# Designing a minibinder against an octopus SCP domain

A tryptophan sits at the heart of this site on the SCP domain-containing protein of Octopus bimaculoides. Tyrosines, an arginine and an isoleucine share its helical surface, with a loop alongside. Facing it is an 85-residue helical minibinder.

Target sequence: MCHCSFLIGSLSDTEEYYMVSAHNTLRRRTNKQELKWSPYLSRWANYIIRCDEEYPGPRSAYTNFGKLFTSDRDKDQVLRVGNRKWYRRNCAVYHVVFQWGNEGYDVTRELQTGCRTPSDRDTCNHNTNIMADDIENVGCAALDCLNFKQLTCIYK

Starting binder: MSEEAKKALKELLSLIKKVKKGSDEAEEKLMNIVFSLFDTFKATGSEKVKEDIIEVFEIVAKALKKAGEPRVLMSVNILLKKQLQ

Co-folded model of the target and the binder:
């Protein structure tokens, strides 16, 4: 059973596993090197995450910000990560990672159909950061806010 | 301030010089010390220790401002604001 932390910004060991697994599922679709979880980047994200403002990580890193709204958290979901199905909402924060990674990607055709020019980059910023060739590590924090859960992920 | 706090401050100021020169390794070391001091602030029952840590953060923030490191400074200031509440 998946168990999600709602304490001040920190992720549980289970949530860390799902975060890394989601990112690496996306990166494997395009033959990118897998990322490792970084407790350092996670601590940084945890200390800077806010409900009312988005603060980026260090200047040498990429940062993604995302929101999981309460209405989406209550939905029953089947999520395929690798060849597995997951049936529980309590791991739903990693859905934001899949939303990011699917920017401009046609899942049915298994093909990048958008985000192929510099003019598209503003709608694909999150996917661009996840798929960067010059990163090895990821760390994330999540924070419960009034109408949503805030997610911050830092890549370095 | 205590000798332990003075030692941490000396290390932090040394690391800030390397961060100014662009060292990512120094940035990580700096912020790990900052995070550890903040955790100590939250965990300690000693008001003297808390006061020492606040003073360290204030000095470090001033040094980061002088060094022109706005993102690192922002993170330190966020934690300093939490300490003062």
């Amino acid at each position: 059973m998946c168990h999600c932390s709602f304490l001040i910004g920190s992720l549980s060991d289970t949530e860390e596993y799902y975060m890394v697994s989601a990112h690496n599922t996306l990166r494997r679709r395009t033959n990118k090197q897998e990322l490792k979880w970084s407790p350092y980047l996670s601590r940084w994200a945890n200390y800077i995450i806010r409900c009312d403002e988005e603060y980026p990580g260090p200047r040498s890193a990429y940062t993604n910000f995302g929101k999981l709204f309460t209405s989406d958290r209550d939905k029953d979901q089947v999520l395929r990560v690798g060849n597995r199905k997951w049936y529980r909402r309590n791991c739903a924060v990693y859905h934001v990672v899949f939303q990011w990674g699917n920017e401009g990607y046609d899942v049915t055709r298994e093909l990048q159909t958008g985000c192929r020019t510099p003019s598209d980059r503003d709608t694909c910023n999150h996917n661009t950061n996840i798929m960067a060739d010059d990163i090895e590590n990821v760390g994330c924090a999540a924070l419960d806010c009034l109408n949503f859960k805030q997610l911050t992920c830092i890549y370095k | 301030m205590s000798e332990e706090a003075k030692k941490a401050l000396k290390e932090l100021l040394s690391l800030i010089k390397k961060v100014k020169k662009g060292s990512d390794e120094a940035e990580e070391k700096l912020m790990n010390i900052v995070f550890s001091l903040f955790d100590t602030f939250k965990a300690t029952g000693s008001e003297k220790v808390k006061e020492d840590i606040i003073e360290v953060f204030e000095i470090v923030a001033k040094a980061l401002k002088k060094a022109g490191e706005p993102r690192v400074l922002m993170s330190v200031n966020i934690l300093l604001k939490k300490q003062l509440q």

Nobody has measured binding here; every structure and outcome is a computed prediction. Each variant is compared with the baseline, meaning the best design so far, and its edits carry forward only if it becomes the new baseline. Among the residues named below, numbers 40 to 63, 155 and 156 are the target's, and the rest are the binder's.

## The aromatic face and its flanking arginines

Q: Met31, on binder helix 2, rests against target Tyr40 and Trp44. If we make M31L, do we lose affinity?

A: Yes, predicted affinity falls sharply, and no reliable pose emerges. Branched leucine may be unable to follow flexible methionine's path along the rings.

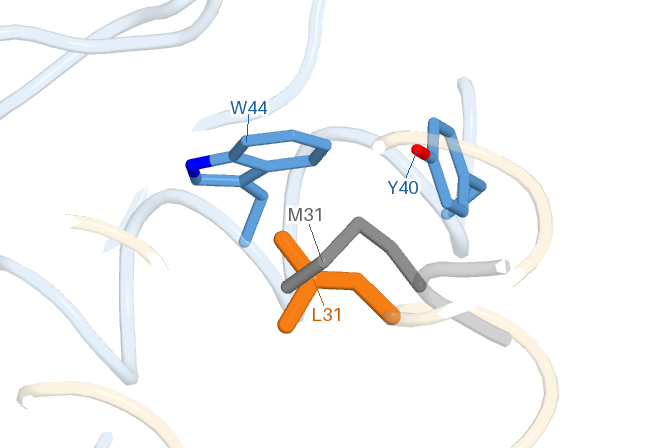
M31L beside target Tyr40 and Trp44, with the old side chain gray, the new one orange and target residues blue. Dashes in these pictures mark polar contacts in a single prediction; only those that persist from model to model count as bonds in the text.

Q: Binder Asn32 touches Tyr40, while Arg71 on helix 4 lies against target Pro56 and Arg59 and hydrogen-bonds to the Gly57 and Pro58 backbone. Would N32D with R71D bind more weakly than the baseline, or more strongly?

A: Far more weakly, the prediction says, with no convincing placement. Aspartate cannot donate arginine's hydrogen bonds, a plausible cause, though either edit could be responsible.

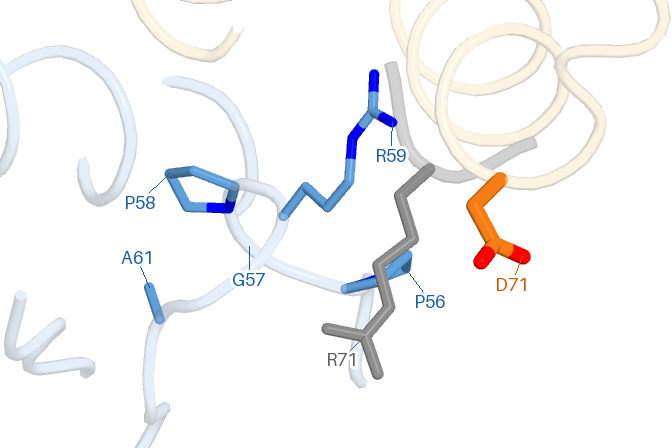
R71D with target Pro56, Gly57, Pro58 and Arg59.

Q: Binder Asn32 touches Tyr40, and Ser36, a helical turn away, only grazes target Arg43. What is the expected outcome of N32Q with S36D?

A: Improved predicted binding, so both edits enter the baseline. Gln32 keeps the Tyr40 contact and hydrogen-bonds to Arg43, while Asp36 forms a salt bridge with it. Longer reach and complementary charge may both help.

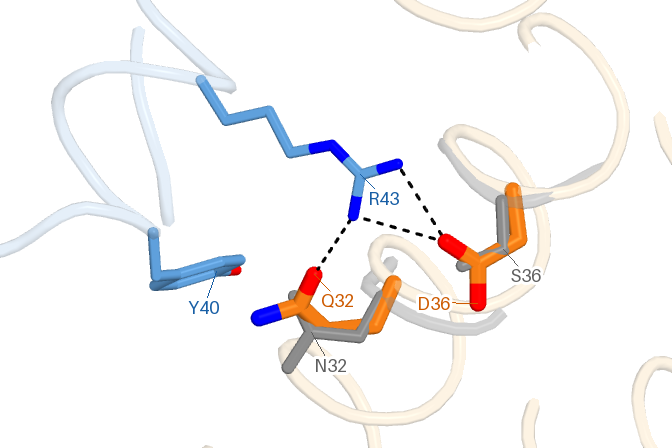
N32Q and S36D with target Tyr40 and Arg43.

Q: On helix 2, Glu28 leans on Tyr40, and Asp39 pairs with Arg43 and hydrogen-bonds to Tyr47. Could E28D with D39S cost the binder some grip?

A: Yes, the modelled grip loosens greatly, leaving the pose uncertain. A shorter side chain at 28, the missing charge at 39, or both could explain it.

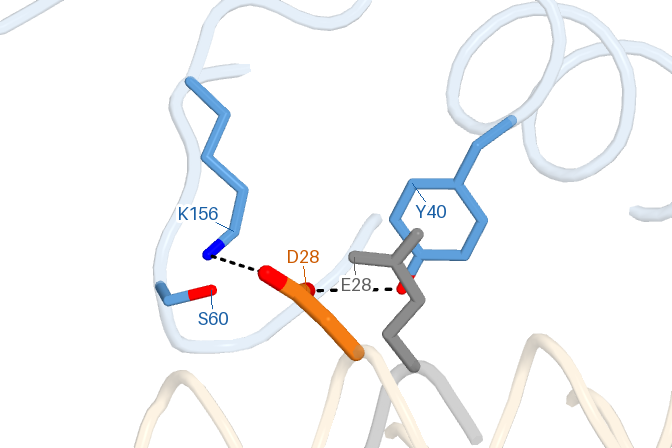
E28D with target Tyr40, Ser60 and Lys156.

## The target's loops and nearby helix

Q: Gly22, in a binder loop, skims target Arg59. Glu27 on helix 2 contacts Trp44, Pro58 and Arg59, hydrogen-bonding to that arginine's backbone. If we make G22R and E27Y, do we lose affinity?

A: Yes, computed affinity drops steeply. Tyr27 preserves the old contacts, but Arg22 brings positive charge near Arg59, suggesting repulsion. Elsewhere, binder Met74 leaves Tyr55 and Ile78 leaves Ile48. Neither edit can be blamed alone.

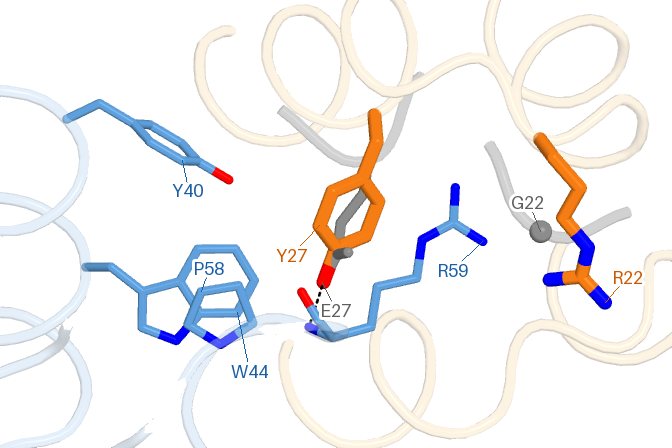
E27Y and G22R with target Tyr40, Trp44, Pro58 and Arg59.

Q: Binder loop residue Ser23 brushes Arg59, and Ile78 on helix 4 sits against Ile48 and Tyr55. Would S23P with I78L bind more weakly, or more strongly?

A: Probably neither; predicted binding is roughly equal, and the baseline stays. Pro23 remains marginal, while Leu78 keeps isoleucine's partners and adds target Arg50, with no evident net benefit.

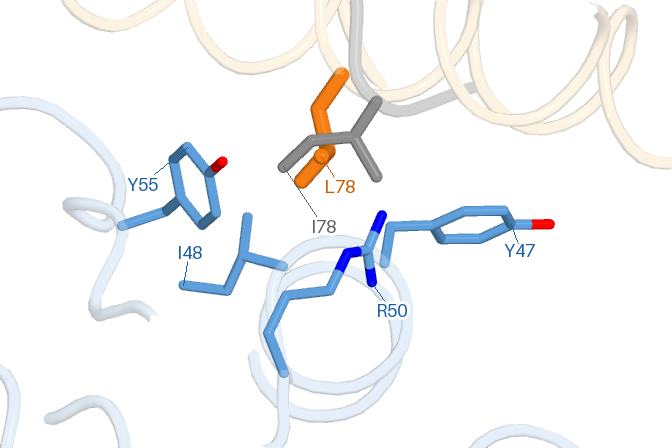
I78L with target Tyr47, Ile48, Arg50 and Tyr55.

Q: Binder Asp24 forms a salt bridge with target Lys156, and Glu27 lies along Trp44, Pro58 and Arg59. What should we expect from D24L with E27L?

A: Greatly diminished binding is predicted, with no trustworthy pose. Leucine cannot form the salt bridge, and stripping both acids from the start of helix 2 probably suits this positively charged edge poorly.

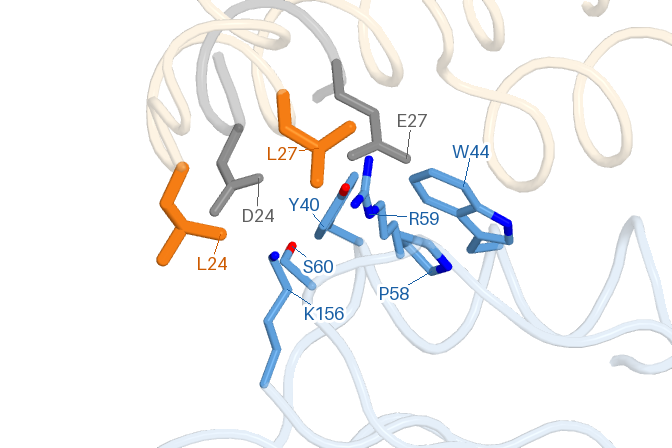
E27L and D24L with target residues including Trp44, Arg59 and Lys156.

Q: Glu27 has those same partners, and binder Arg71 touches Pro56 in this baseline. Could E27G with R71L cost some grip?

A: Yes, much of the predicted grip goes, and the binder cannot be placed with confidence. Glycine removes a packing side chain and may destabilize helix 2, while leucine may fit the target loop poorly.

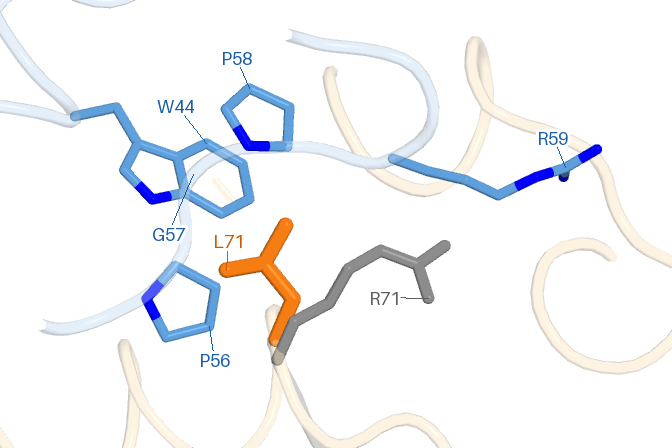
R71L, with the variant laid onto the earlier design's pose, near target Trp44 and Pro56 through Arg59.

Q: Start again from Glu27 against Trp44, Pro58 and Arg59, and Arg71 against Pro56. If we make E27A and R71Y, do we lose affinity?

A: Yes, predicted affinity falls. Ala27 makes no lasting contact, and Tyr71 settles on Arg59. Binder Phe35 gains a backbone hydrogen bond to Tyr47, but Met74 loses Tyr55. The new contacts apparently fail to repay the losses.

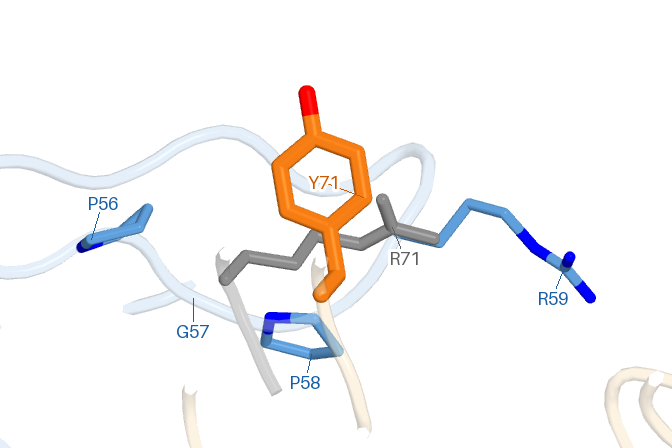
R71Y with target Pro56, Gly57, Pro58 and Arg59.

## From Tyr40 to Ile48

Q: Binder Glu28 touches Tyr40, and Asp36 pairs with Arg43. Would E28Q with D36S bind more weakly than the baseline, or more strongly?

A: Much more weakly, by prediction. Gln28 still touches Tyr40, but Ser36 scarcely reaches Arg43, and Gln32 loses its hydrogen bond there. Arg71 gains one to the Pro58 backbone. The depleted Arg43 network is a likely cause, although neutralizing position 28 may contribute.

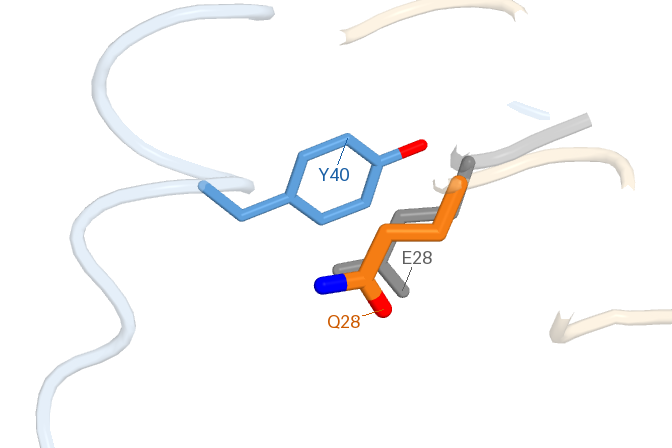
E28Q beside target Tyr40.

Q: On binder helix 4, Ser75 grazes Trp44 and Ile48, while Gln83 has no consistent partner. What is the expected outcome of S75A with Q83A?

A: Improved computed binding, making this the new baseline. Ala75 nestles against Trp44, and Ala83 stays unengaged. The pose shifts: Glu27 pairs with Lys156, Asp39 leans on Tyr47, and Arg71 hydrogen-bonds to the Tyr155 backbone. Meanwhile Gln32 releases Tyr40 and Arg43, and Asp39 loses its salt bridge. A methyl group plausibly suits the tryptophan better than serine's polar side chain, though either alanine might also stabilize the helix.

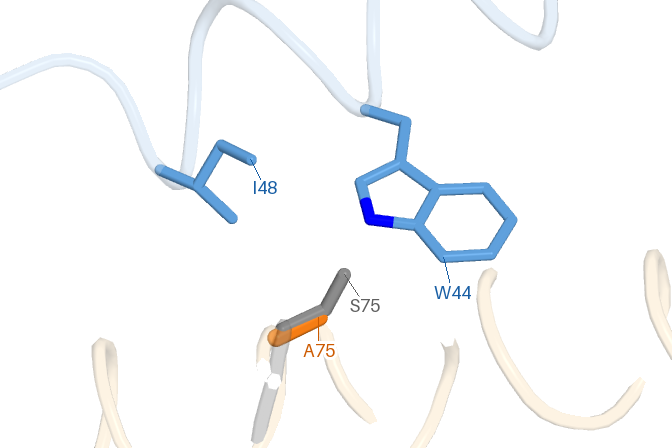
S75A near target Trp44 and Ile48, with the old binder laid onto the new pose.

Q: Binder Asp39 now rests on Tyr47 and hydrogen-bonds to it. Could D39W cost some grip?

A: Yes, the modelled grip loosens severely. Trp39 finds no steady partner. As the binder moves, Glu27 leaves Trp44, and Arg71 trades the Tyr155 backbone for Pro56 and the Gly57 backbone. Position 39 seems to need a small hydrogen-bond acceptor more than a large ring.

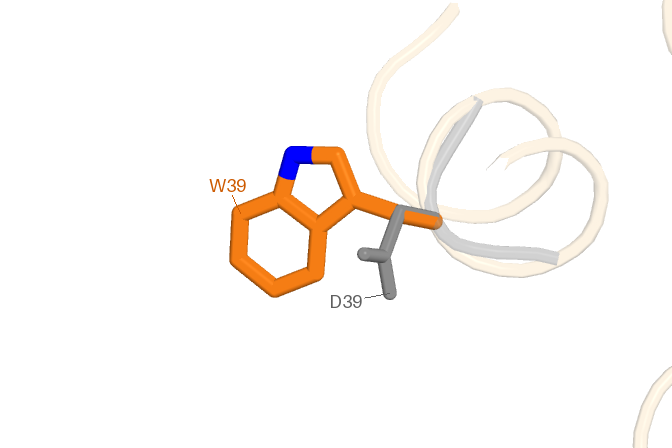
D39W, with the old binder laid onto the new pose and no target residue close enough to draw.

## Helix 4 and the rim of the site

Q: Binder Arg71 now contacts Ala61, Tyr62 and the similarly charged Lys156, and hydrogen-bonds to the Tyr155 backbone. If we make R71Q, do we lose affinity?

A: No, predicted affinity is roughly kept, and the baseline retains arginine. In a shifted pose, Gln71 only skims Trp44 and Gly57 through Arg59. Binder Val19 gains a backbone hydrogen bond to Arg59, and Asp24 pairs with Arg59 and touches Lys156. Packing is lost between Glu27 and Trp44, Asp39 and Tyr47, and Met74 and Thr63. These changes, along with relief of repulsion, may cancel out.

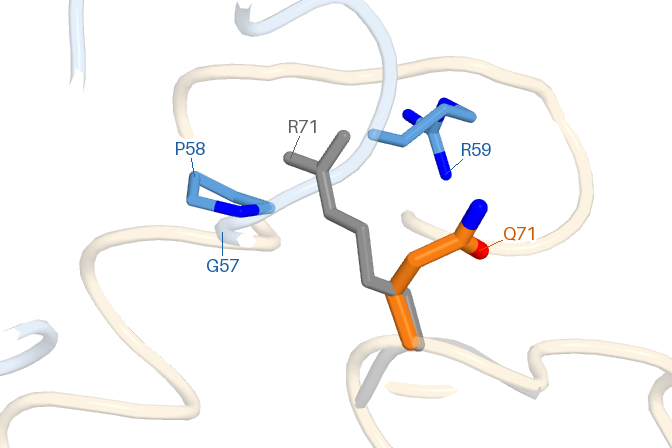
R71Q near target Gly57, Pro58 and Arg59, with the old binder laid onto the new pose.

Q: Binder Glu28 leans on Tyr40, while Pro70 on helix 4 makes no regular contact. Would E28G with P70F bind more weakly, or more strongly?

A: Far more weakly, as modelled. Gly28 hardly meets Tyr40, and Phe70 finds no partner. A shift reconnects Gln32 and Asp39 with Arg43, and Arg71 with Pro56, but Glu27 loses Trp44 and Lys156, and Asp39 stops packing against Tyr47. Lost Tyr40 coverage or altered helix shape from either edit could be responsible.

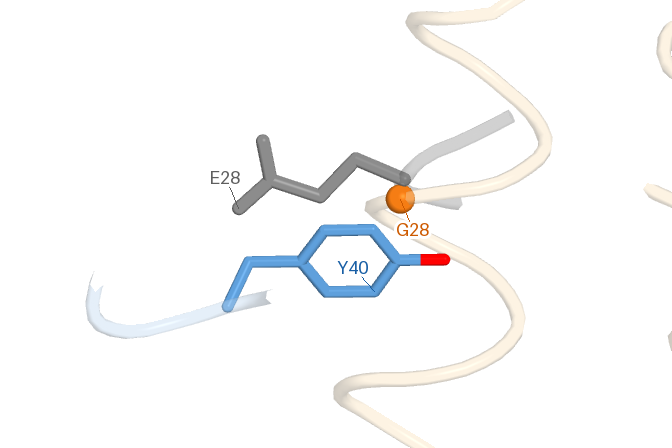
E28G beside target Tyr40.

Q: Binder Ile78 now lies against Ile48 and Pro56. What is the expected outcome of I78L alone?

A: Improved predicted binding, and Leu78 joins the baseline. It contacts Ile48 and Tyr55 in a shifted pose that restores Gln32's contacts with Tyr40 and Arg43 and Asp39's salt bridge. Glu27 leaves Trp44, Asp39 loses its packing against Tyr47, and Arg71 releases Tyr155. Leucine's shape may let both helices seat better. Its earlier neutral showing came alongside S23P and before Ala75 and Ala83, so the benefit seems to depend on context.

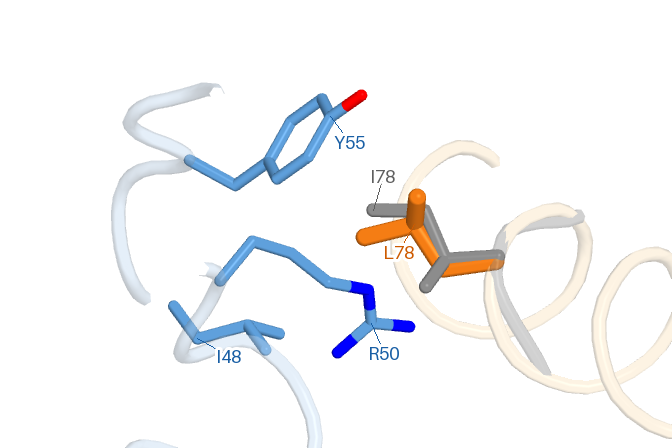
I78L near target Ile48, Arg50 and Tyr55, with the old binder laid onto the new pose.

## The whole interface

The best design carries N32Q, S36D, S75A, I78L and Q83A. It is predicted to bind far better than the start, with a confidently modelled interface.

Final binder: MSEEAKKALKELLSLIKKVKKGSDEAEEKLMQIVFDLFDTFKATGSEKVKEDIIEVFEIVAKALKKAGEPRVLMAVNLLLKKALQ

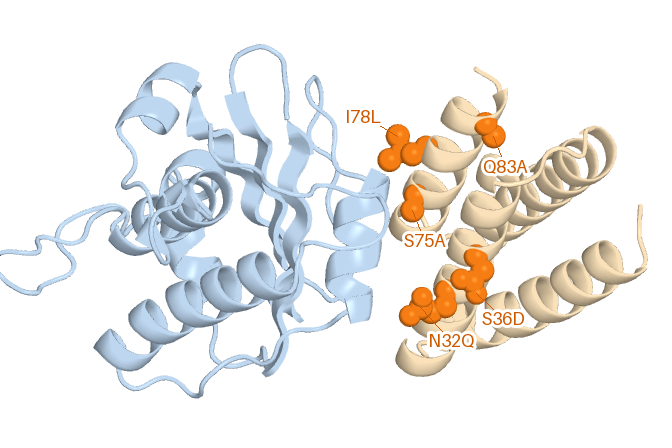
The final complex, with the target pale blue, the binder pale orange and side chains that differ from the start as orange spheres.

What does this target want? The predictions favor a nonpolar center, with binder Met31, Phe35, Phe38 and Leu79 covering target Tyr40, Trp44 and Tyr47. Small Ala75 fits against Trp44, Leu78 against Ile48 and Tyr55, and Met74 against Tyr55 and Pro56. Of these, only positions 31 and 78 are tested singly.

Around that center, they favor polar and acidic partners for the target's positive charges: Gln32, Asp36 and Asp39 for Arg43, Asp24 for Lys156, and the untested Glu69 for Arg59. Binder Arg71 hydrogen-bonds to the target loop's backbone, although glutamine does about as well in an earlier baseline.

The clearest things to avoid are leucine at 31 and tryptophan at 39. With less certainty, because the edits come in pairs, the predictions also discourage positive charge at 22, replacing the acids at 24, 27, 28 or 36, and putting aspartate, leucine or tyrosine at 71.